Antibody swaps against a DUF951 domain-containing protein

The target, a DUF951 domain-containing protein, has this sequence: MTGPQKFYLGDIVRMRKTHPCGSDRWEVLRVGMDFRIRCLGCGHLVMMPRRKFERAVRQVLGGPNRPPAEDTGTPAGAGS

The starting antibody Fv, numbered sequentially along each chain, is: VH: EVQLQESGPSLVKPSQTLSLTCSVTGDSVSANSVSWIRKFPGNKLEYMGYINDDGDTAYHPSLKSRISITRDTSKNQHYLQLSSVTTEDTATYYCANGALYYWGEGTLVTVSA VL: DIVLTQSPATLSVTPGDSVSLSCRASQSIIELLHWYQQKSHESPRLLIKYADESISGIPSRFSGSGSGTDFTLSINSVETEDFGMYFCQQNLKTVLTFGGGTKLEIK

All structures here, and all verdicts on whether binding rises, falls or holds, are computed rather than measured.

Heavy-chain Ala99 in CDR-H3 rests against target Gly41, their backbones hydrogen-bonded. What happens to binding with Ala99 to Pro? It probably improves greatly, and this becomes the working design. Proline gives up the hydrogen bond but lies against both Cys21 and Gly41 of the target. Its ring may fill that space while stiffening the binder's loop.

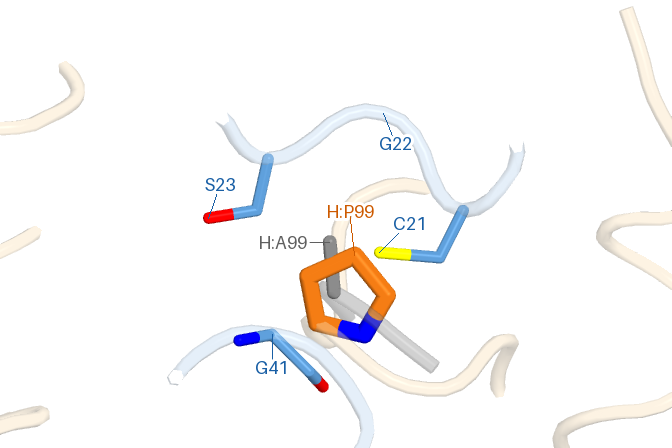
Heavy-chain Ala99 to Pro near target Cys21 and Gly41, with the old side chain gray, the new one orange and the target blue. Throughout, dashed lines are the polar contacts of just the one model drawn; the text counts only contacts that most of the models share.

Heavy-chain Tyr50 grazes target Cys42 and Gly43, and heavy-chain Gly98 grazes Gly41. How is binding affected by Tyr50 to Leu with Gly98 to Asn? Negatively, by prediction, so neither stays. Asn98 reaches target Cys42, which Leu50 only brushes, but heavy-chain Tyr101 and light-chain Leu32 lose contacts. The added side chain at 98 may crowd the interface.

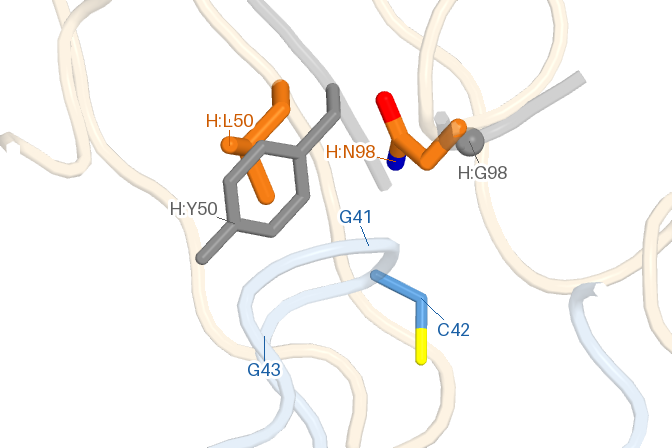
Heavy-chain Tyr50 to Leu and Gly98 to Asn near target Gly41, Cys42 and Gly43.

Light-chain Glu31 in CDR-L1 forms a salt bridge with target Arg25. What is the expected outcome of Glu31 to Asp? Probably unchanged binding, and the working design keeps Glu. The shorter acid makes the same bridge, suggesting that charge matters more than reach.

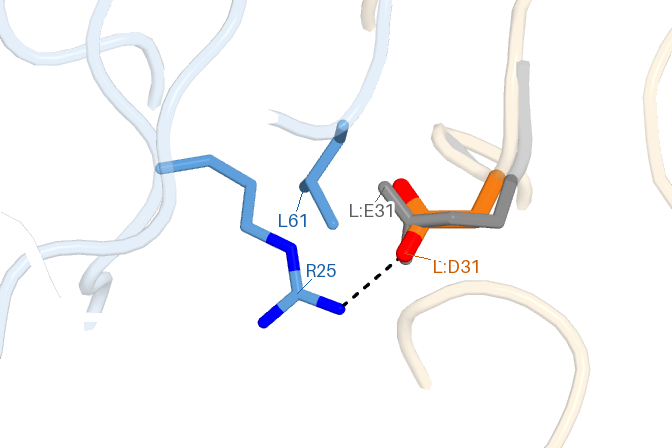
Light-chain Glu31 to Asp beside target Arg25 and Leu61.

In CDR-H2, heavy-chain Asn52 hydrogen-bonds to the backbone of target Cys42 and Gly43, and heavy-chain Asp53 to His44. How would Asn52 to Leu with Asp53 to Gly change the interaction? It would probably weaken it severely, and both are dropped. The mutant cannot be placed reliably on the target, plausibly because neither replacement has a side chain able to hydrogen-bond.

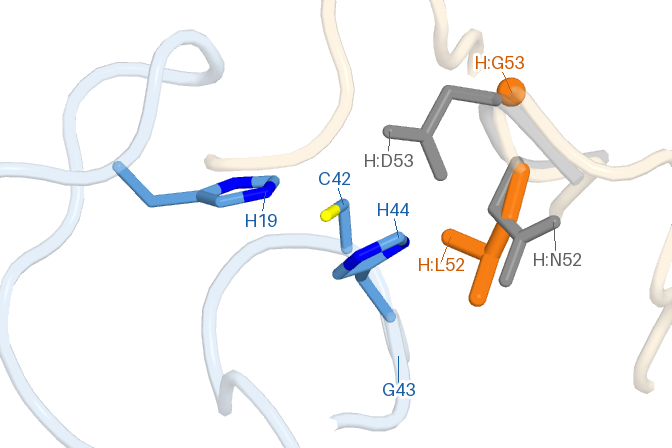
Heavy-chain Asn52 to Leu and Asp53 to Gly, overlaid on the earlier pose near target Cys42, Gly43 and His44.

Light-chain Ile30 nestles against target Ile12, Leu61 and Gly62. What happens to binding with Ile30 to Tyr? It probably deteriorates sharply, so Ile remains. The antibody shifts to a different pose, where Tyr30 only skims target Arg14, Arg25 and Leu61. With these neighbors, the larger ring seems not to settle into the hydrophobic patch.

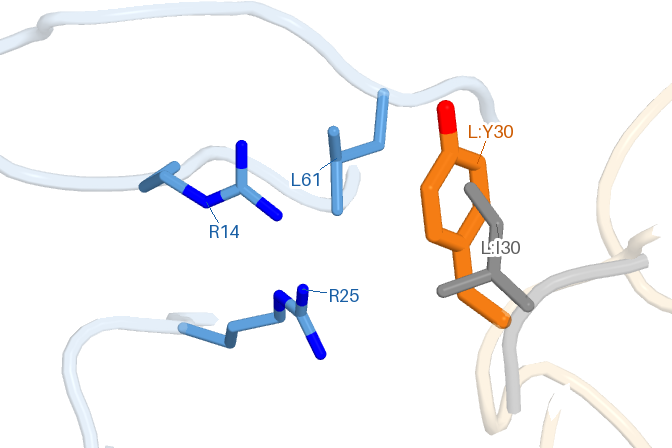
Light-chain Ile30 to Tyr near target Arg14, Arg25 and Leu61, with the earlier binder overlaid on the new pose.

Heavy-chain Tyr50 and Asn97 lightly touch target Cys42/Gly43 and Cys21, respectively. Light-chain Tyr50 hydrogen-bonds to target Ser23 and leans on Arg25, while light-chain Thr94 grazes Arg38. How is binding affected by heavy-chain Tyr50 to Phe and Asn97 to Ile, plus light-chain Tyr50 to Pro and Thr94 to Pro? The predicted effect is negative, and none is kept. In an altered pose, Phe50 meets target Asn65 and Arg66, Pro94 meets Pro64, and Ile97 finds no steady partner. Pro50 merely brushes target Leu40, so losing the hold on Ser23 and Arg25 may contribute.

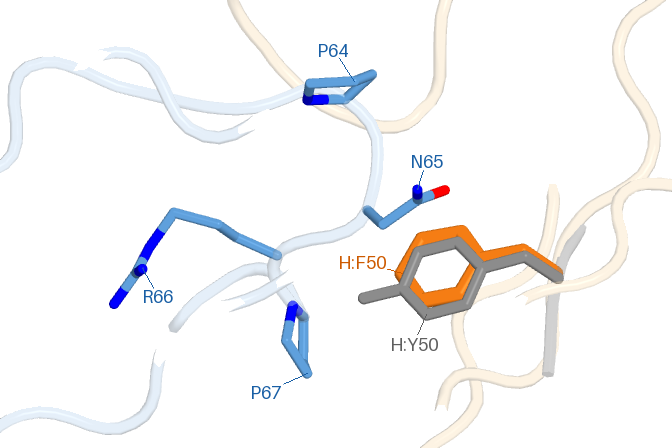
Heavy-chain Tyr50 to Phe near target Asn65 and Arg66, with the earlier binder overlaid on the new pose.

Heavy-chain Val29 and Ser30 in CDR-H1 graze target Pro20, heavy-chain Tyr101 rests on Gly22, and light-chain Tyr50 holds Ser23 and Arg25. What is the expected outcome of heavy-chain Val29 to Pro, Ser30 to Ala and Tyr101 to Arg, plus light-chain Tyr50 to His? Probably improved binding, and all four join the working design. Pro29 sits against target Pro20, and Ala30 makes a backbone hydrogen bond to it. His50 keeps only the Arg25 contact, and Arg101 has no consistent partner. A closer CDR-H1 fit could explain the gain, though no single swap can be credited.

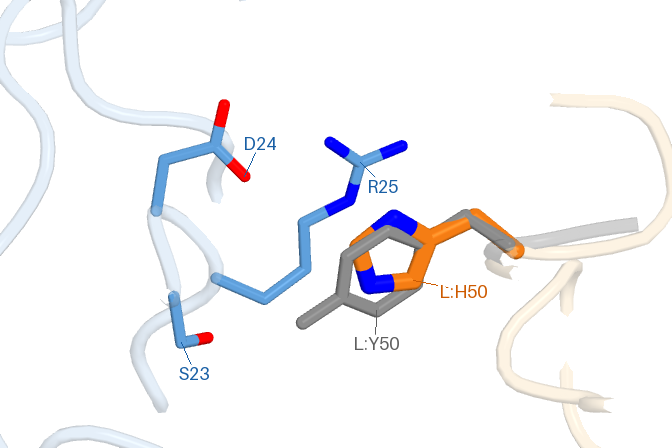
Light-chain Tyr50 to His beside target Ser23, Asp24 and Arg25.

Light-chain Ile30 still contacts target Ile12, Leu61 and Gly62, and light-chain Glu31 pairs with Arg25. How would Ile30 to Tyr with Glu31 to Asp change the interaction now? It would probably strengthen it, and both are carried forward. Tyr30 spreads over target Ile12, Gly62 and Gly63, while Asp31 keeps the bridge. Neither helped alone earlier, so the shorter acid or the four intervening swaps may let the ring lie against these glycines.

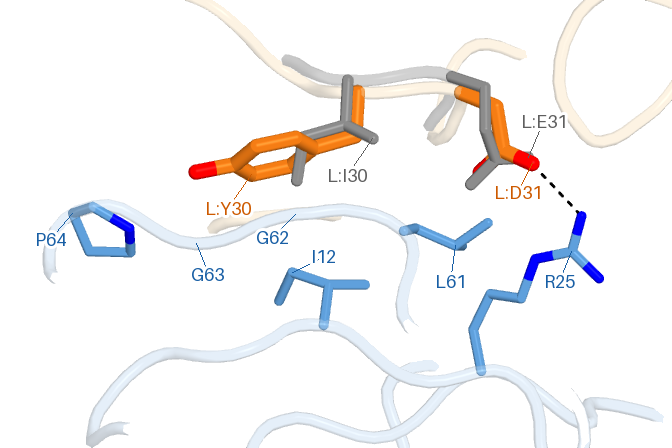
Light-chain Ile30 to Tyr and Glu31 to Asp near target Ile12, Arg25, Gly62 and Gly63.

Heavy-chain Ala30 now only brushes target Pro20 and Cys21, while light-chain Asp31 pairs with Arg25. What happens to binding with Ala30 to Arg and Asp31 to Thr? It probably deteriorates, and both are discarded. Arg30 makes a backbone hydrogen bond with target Pro20 and contacts Cys21, but neutral Thr31 just skims Leu61. The lost salt bridge likely outweighs those gains.

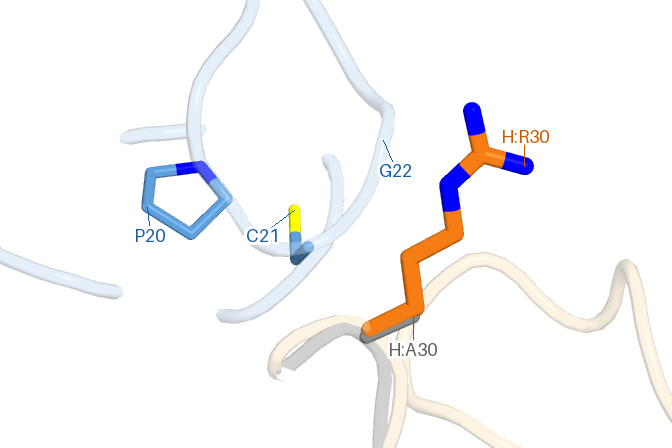
Heavy-chain Ala30 to Arg beside target Pro20, Cys21 and Gly22.

Heavy-chain Asp53 hydrogen-bonds to target His44, and heavy-chain Pro99 lies against Cys21 and Gly41. Light-chain Tyr30 and Leu92 share target Ile12. How is binding affected by Asp53 to Arg, Pro99 to Ala, Tyr30 to Pro and Leu92 to Tyr? Very negatively, by prediction, so the working design stands. Arg53 touches target His44 without hydrogen-bonding, Pro30 reaches only Leu61, and Tyr92 stays on Ile12. Ala99 regains its backbone bond, but undoing the beneficial proline probably accounts for part of the loss.

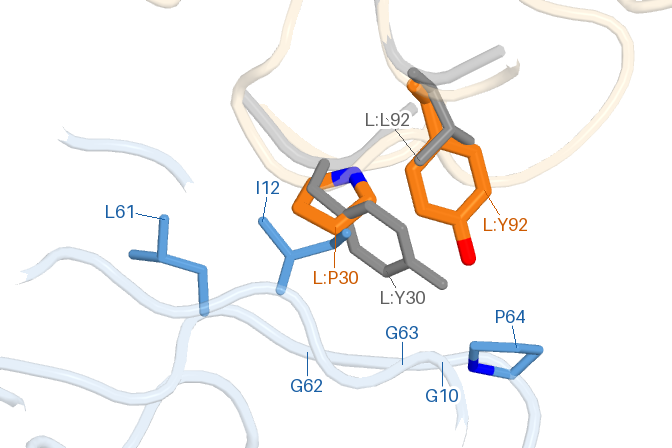
Light-chain Tyr30 to Pro and Leu92 to Tyr near target Ile12, Leu61 and Gly62.

Heavy-chain Pro29 sits against target Pro20. What is the expected outcome of Pro29 to Tyr? Probably diminished binding, so Pro stays. Tyrosine keeps that contact, but hydrogen bonds rearrange: heavy-chain Ser33 replaces Asn52 at target Cys42, and heavy-chain Asp54 loses its bond to His44. The bulkier residue may nudge the antibody out of position.

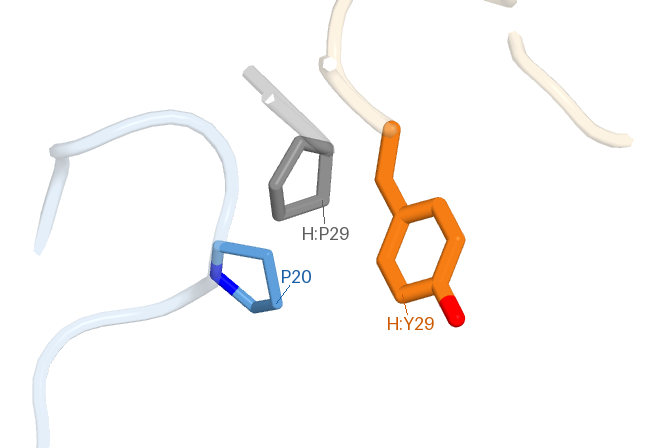
Heavy-chain Pro29 to Tyr beside target Pro20.

Heavy-chain Gly98 grazes target Gly41, light-chain Tyr30 and Leu92 flank Ile12, and light-chain Glu53 forms a salt bridge with Arg25. How would Gly98 to Gln, Tyr30 to Phe, Glu53 to Met and Leu92 to Trp change the interaction? It would probably weaken it greatly, and none is retained. Gln98 reaches target Cys42 and Trp92 adds Pro64, but Phe30 misses Gly63 and Met53 cannot form the bridge. Lost charge pairing and crowding at 98 are both plausible causes.

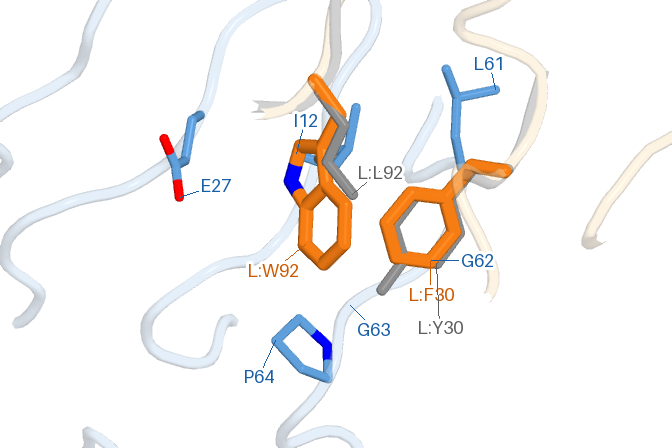
Light-chain Tyr30 to Phe and Leu92 to Trp near target Ile12, Gly62, Gly63 and Pro64.

Heavy-chain Gly98 makes only glancing contact with target Gly41. What happens to binding with Gly98 to Asp alone? It probably deteriorates sharply, and Gly is kept. Asp98 just skims target Cys21 and Gly22, and heavy-chain Asn52 loses its bond to Cys42. Together with the Asn and Gln mutants, this suggests a need for glycine's small size or backbone freedom.

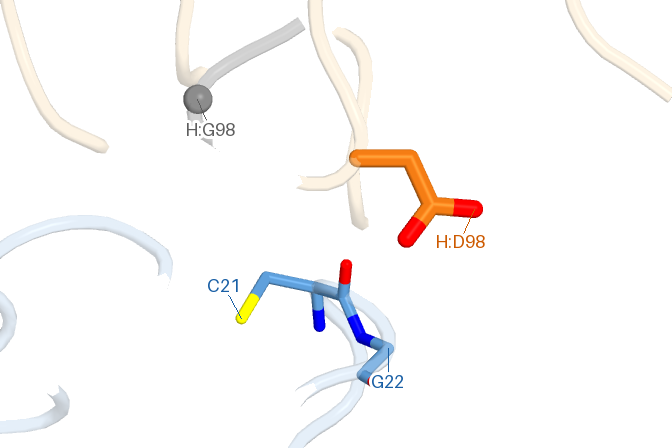
Heavy-chain Gly98 to Asp near target Cys21 and Gly22, with the earlier binder overlaid on the mutant's pose.

Light-chain Asp31 pairs with target Arg25, and light-chain His50 leans on the same arginine. How is binding affected by Asp31 to Glu with His50 to Lys? The prediction is strongly negative, and neither is adopted. No dependable pose emerges. Lysine's positive charge may repel target Arg25, although Glu31 could also contribute, since it accompanied light-chain Tyr30 in the earlier mutant that fared poorly.

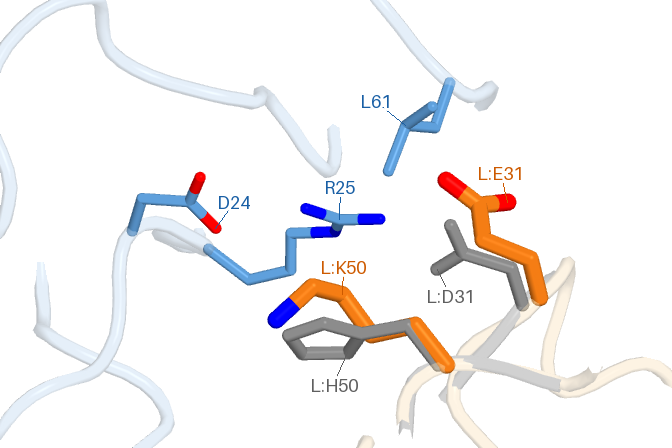
Light-chain Asp31 to Glu and His50 to Lys, overlaid on the earlier pose near target Asp24, Arg25 and Leu61.

Heavy-chain Pro99 lies against target Cys21 and Gly41. What is the expected outcome of Pro99 to Gly? Probably much diminished binding, so Pro remains. Glycine restores the backbone hydrogen bond to target Gly41 but loses the ring's packing, and heavy-chain Asn52 and Asp54 each lose a hydrogen bond. As with alanine, the Gly41 bond seems worth less than proline's shape and rigidity.

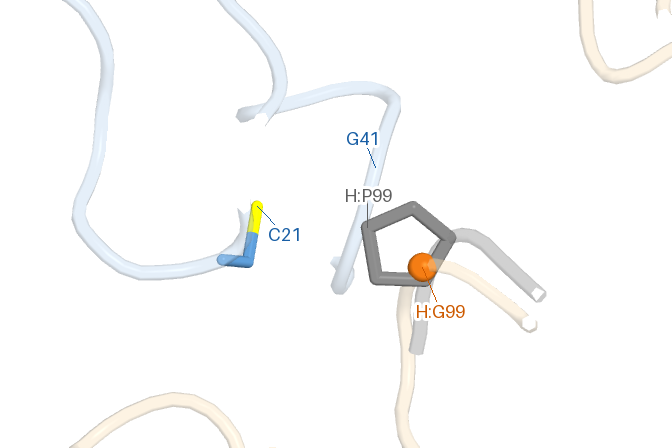
Heavy-chain Pro99 to Gly beside target Cys21 and Gly41.

The best design overall carries heavy-chain Pro29, Ala30, Pro99 and Arg101 with light-chain Tyr30, Asp31 and His50. It is predicted to bind far better than the start, through a confidently modelled interface, and its sequence is: VH: EVQLQESGPSLVKPSQTLSLTCSVTGDSPAANSVSWIRKFPGNKLEYMGYINDDGDTAYHPSLKSRISITRDTSKNQHYLQLSSVTTEDTATYYCANGPLRYWGEGTLVTVSA VL: DIVLTQSPATLSVTPGDSVSLSCRASQSIYDLLHWYQQKSHESPRLLIKHADESISGIPSRFSGSGSGTDFTLSINSVETEDFGMYFCQQNLKTVLTFGGGTKLEIK

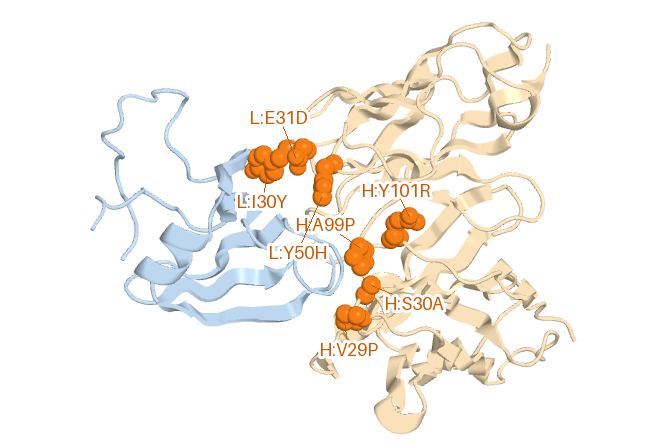
The final complex, with the target pale blue, the binder pale orange and the changed side chains as orange spheres.

On the heavy chain, the predictions favor Pro99 against target Cys21 and Gly41, with glycine beside it at 98, and Pro29 against target Pro20. They also favor keeping polar Asn52, Asp53 and Asp54 to hydrogen-bond with the target's Cys42 and Gly43 backbone and with His44.

On the light chain, they favor acids at 31 and 53 around target Arg25, with a ring such as His50 alongside. Leu92 and Tyr30 cover target Ile12, though tyrosine helps only with suitable neighbors, while Leu32 and Asn91 hold target Leu40.

The predictions argue against larger residues at heavy-chain 98, tyrosine at heavy-chain 29, and trading Pro99 for a backbone hydrogen bond. Less certainly, because those swaps came in groups, they discourage removing CDR-H2's polar groups, neutralizing the acids near target Arg25 or placing a positive charge beside it.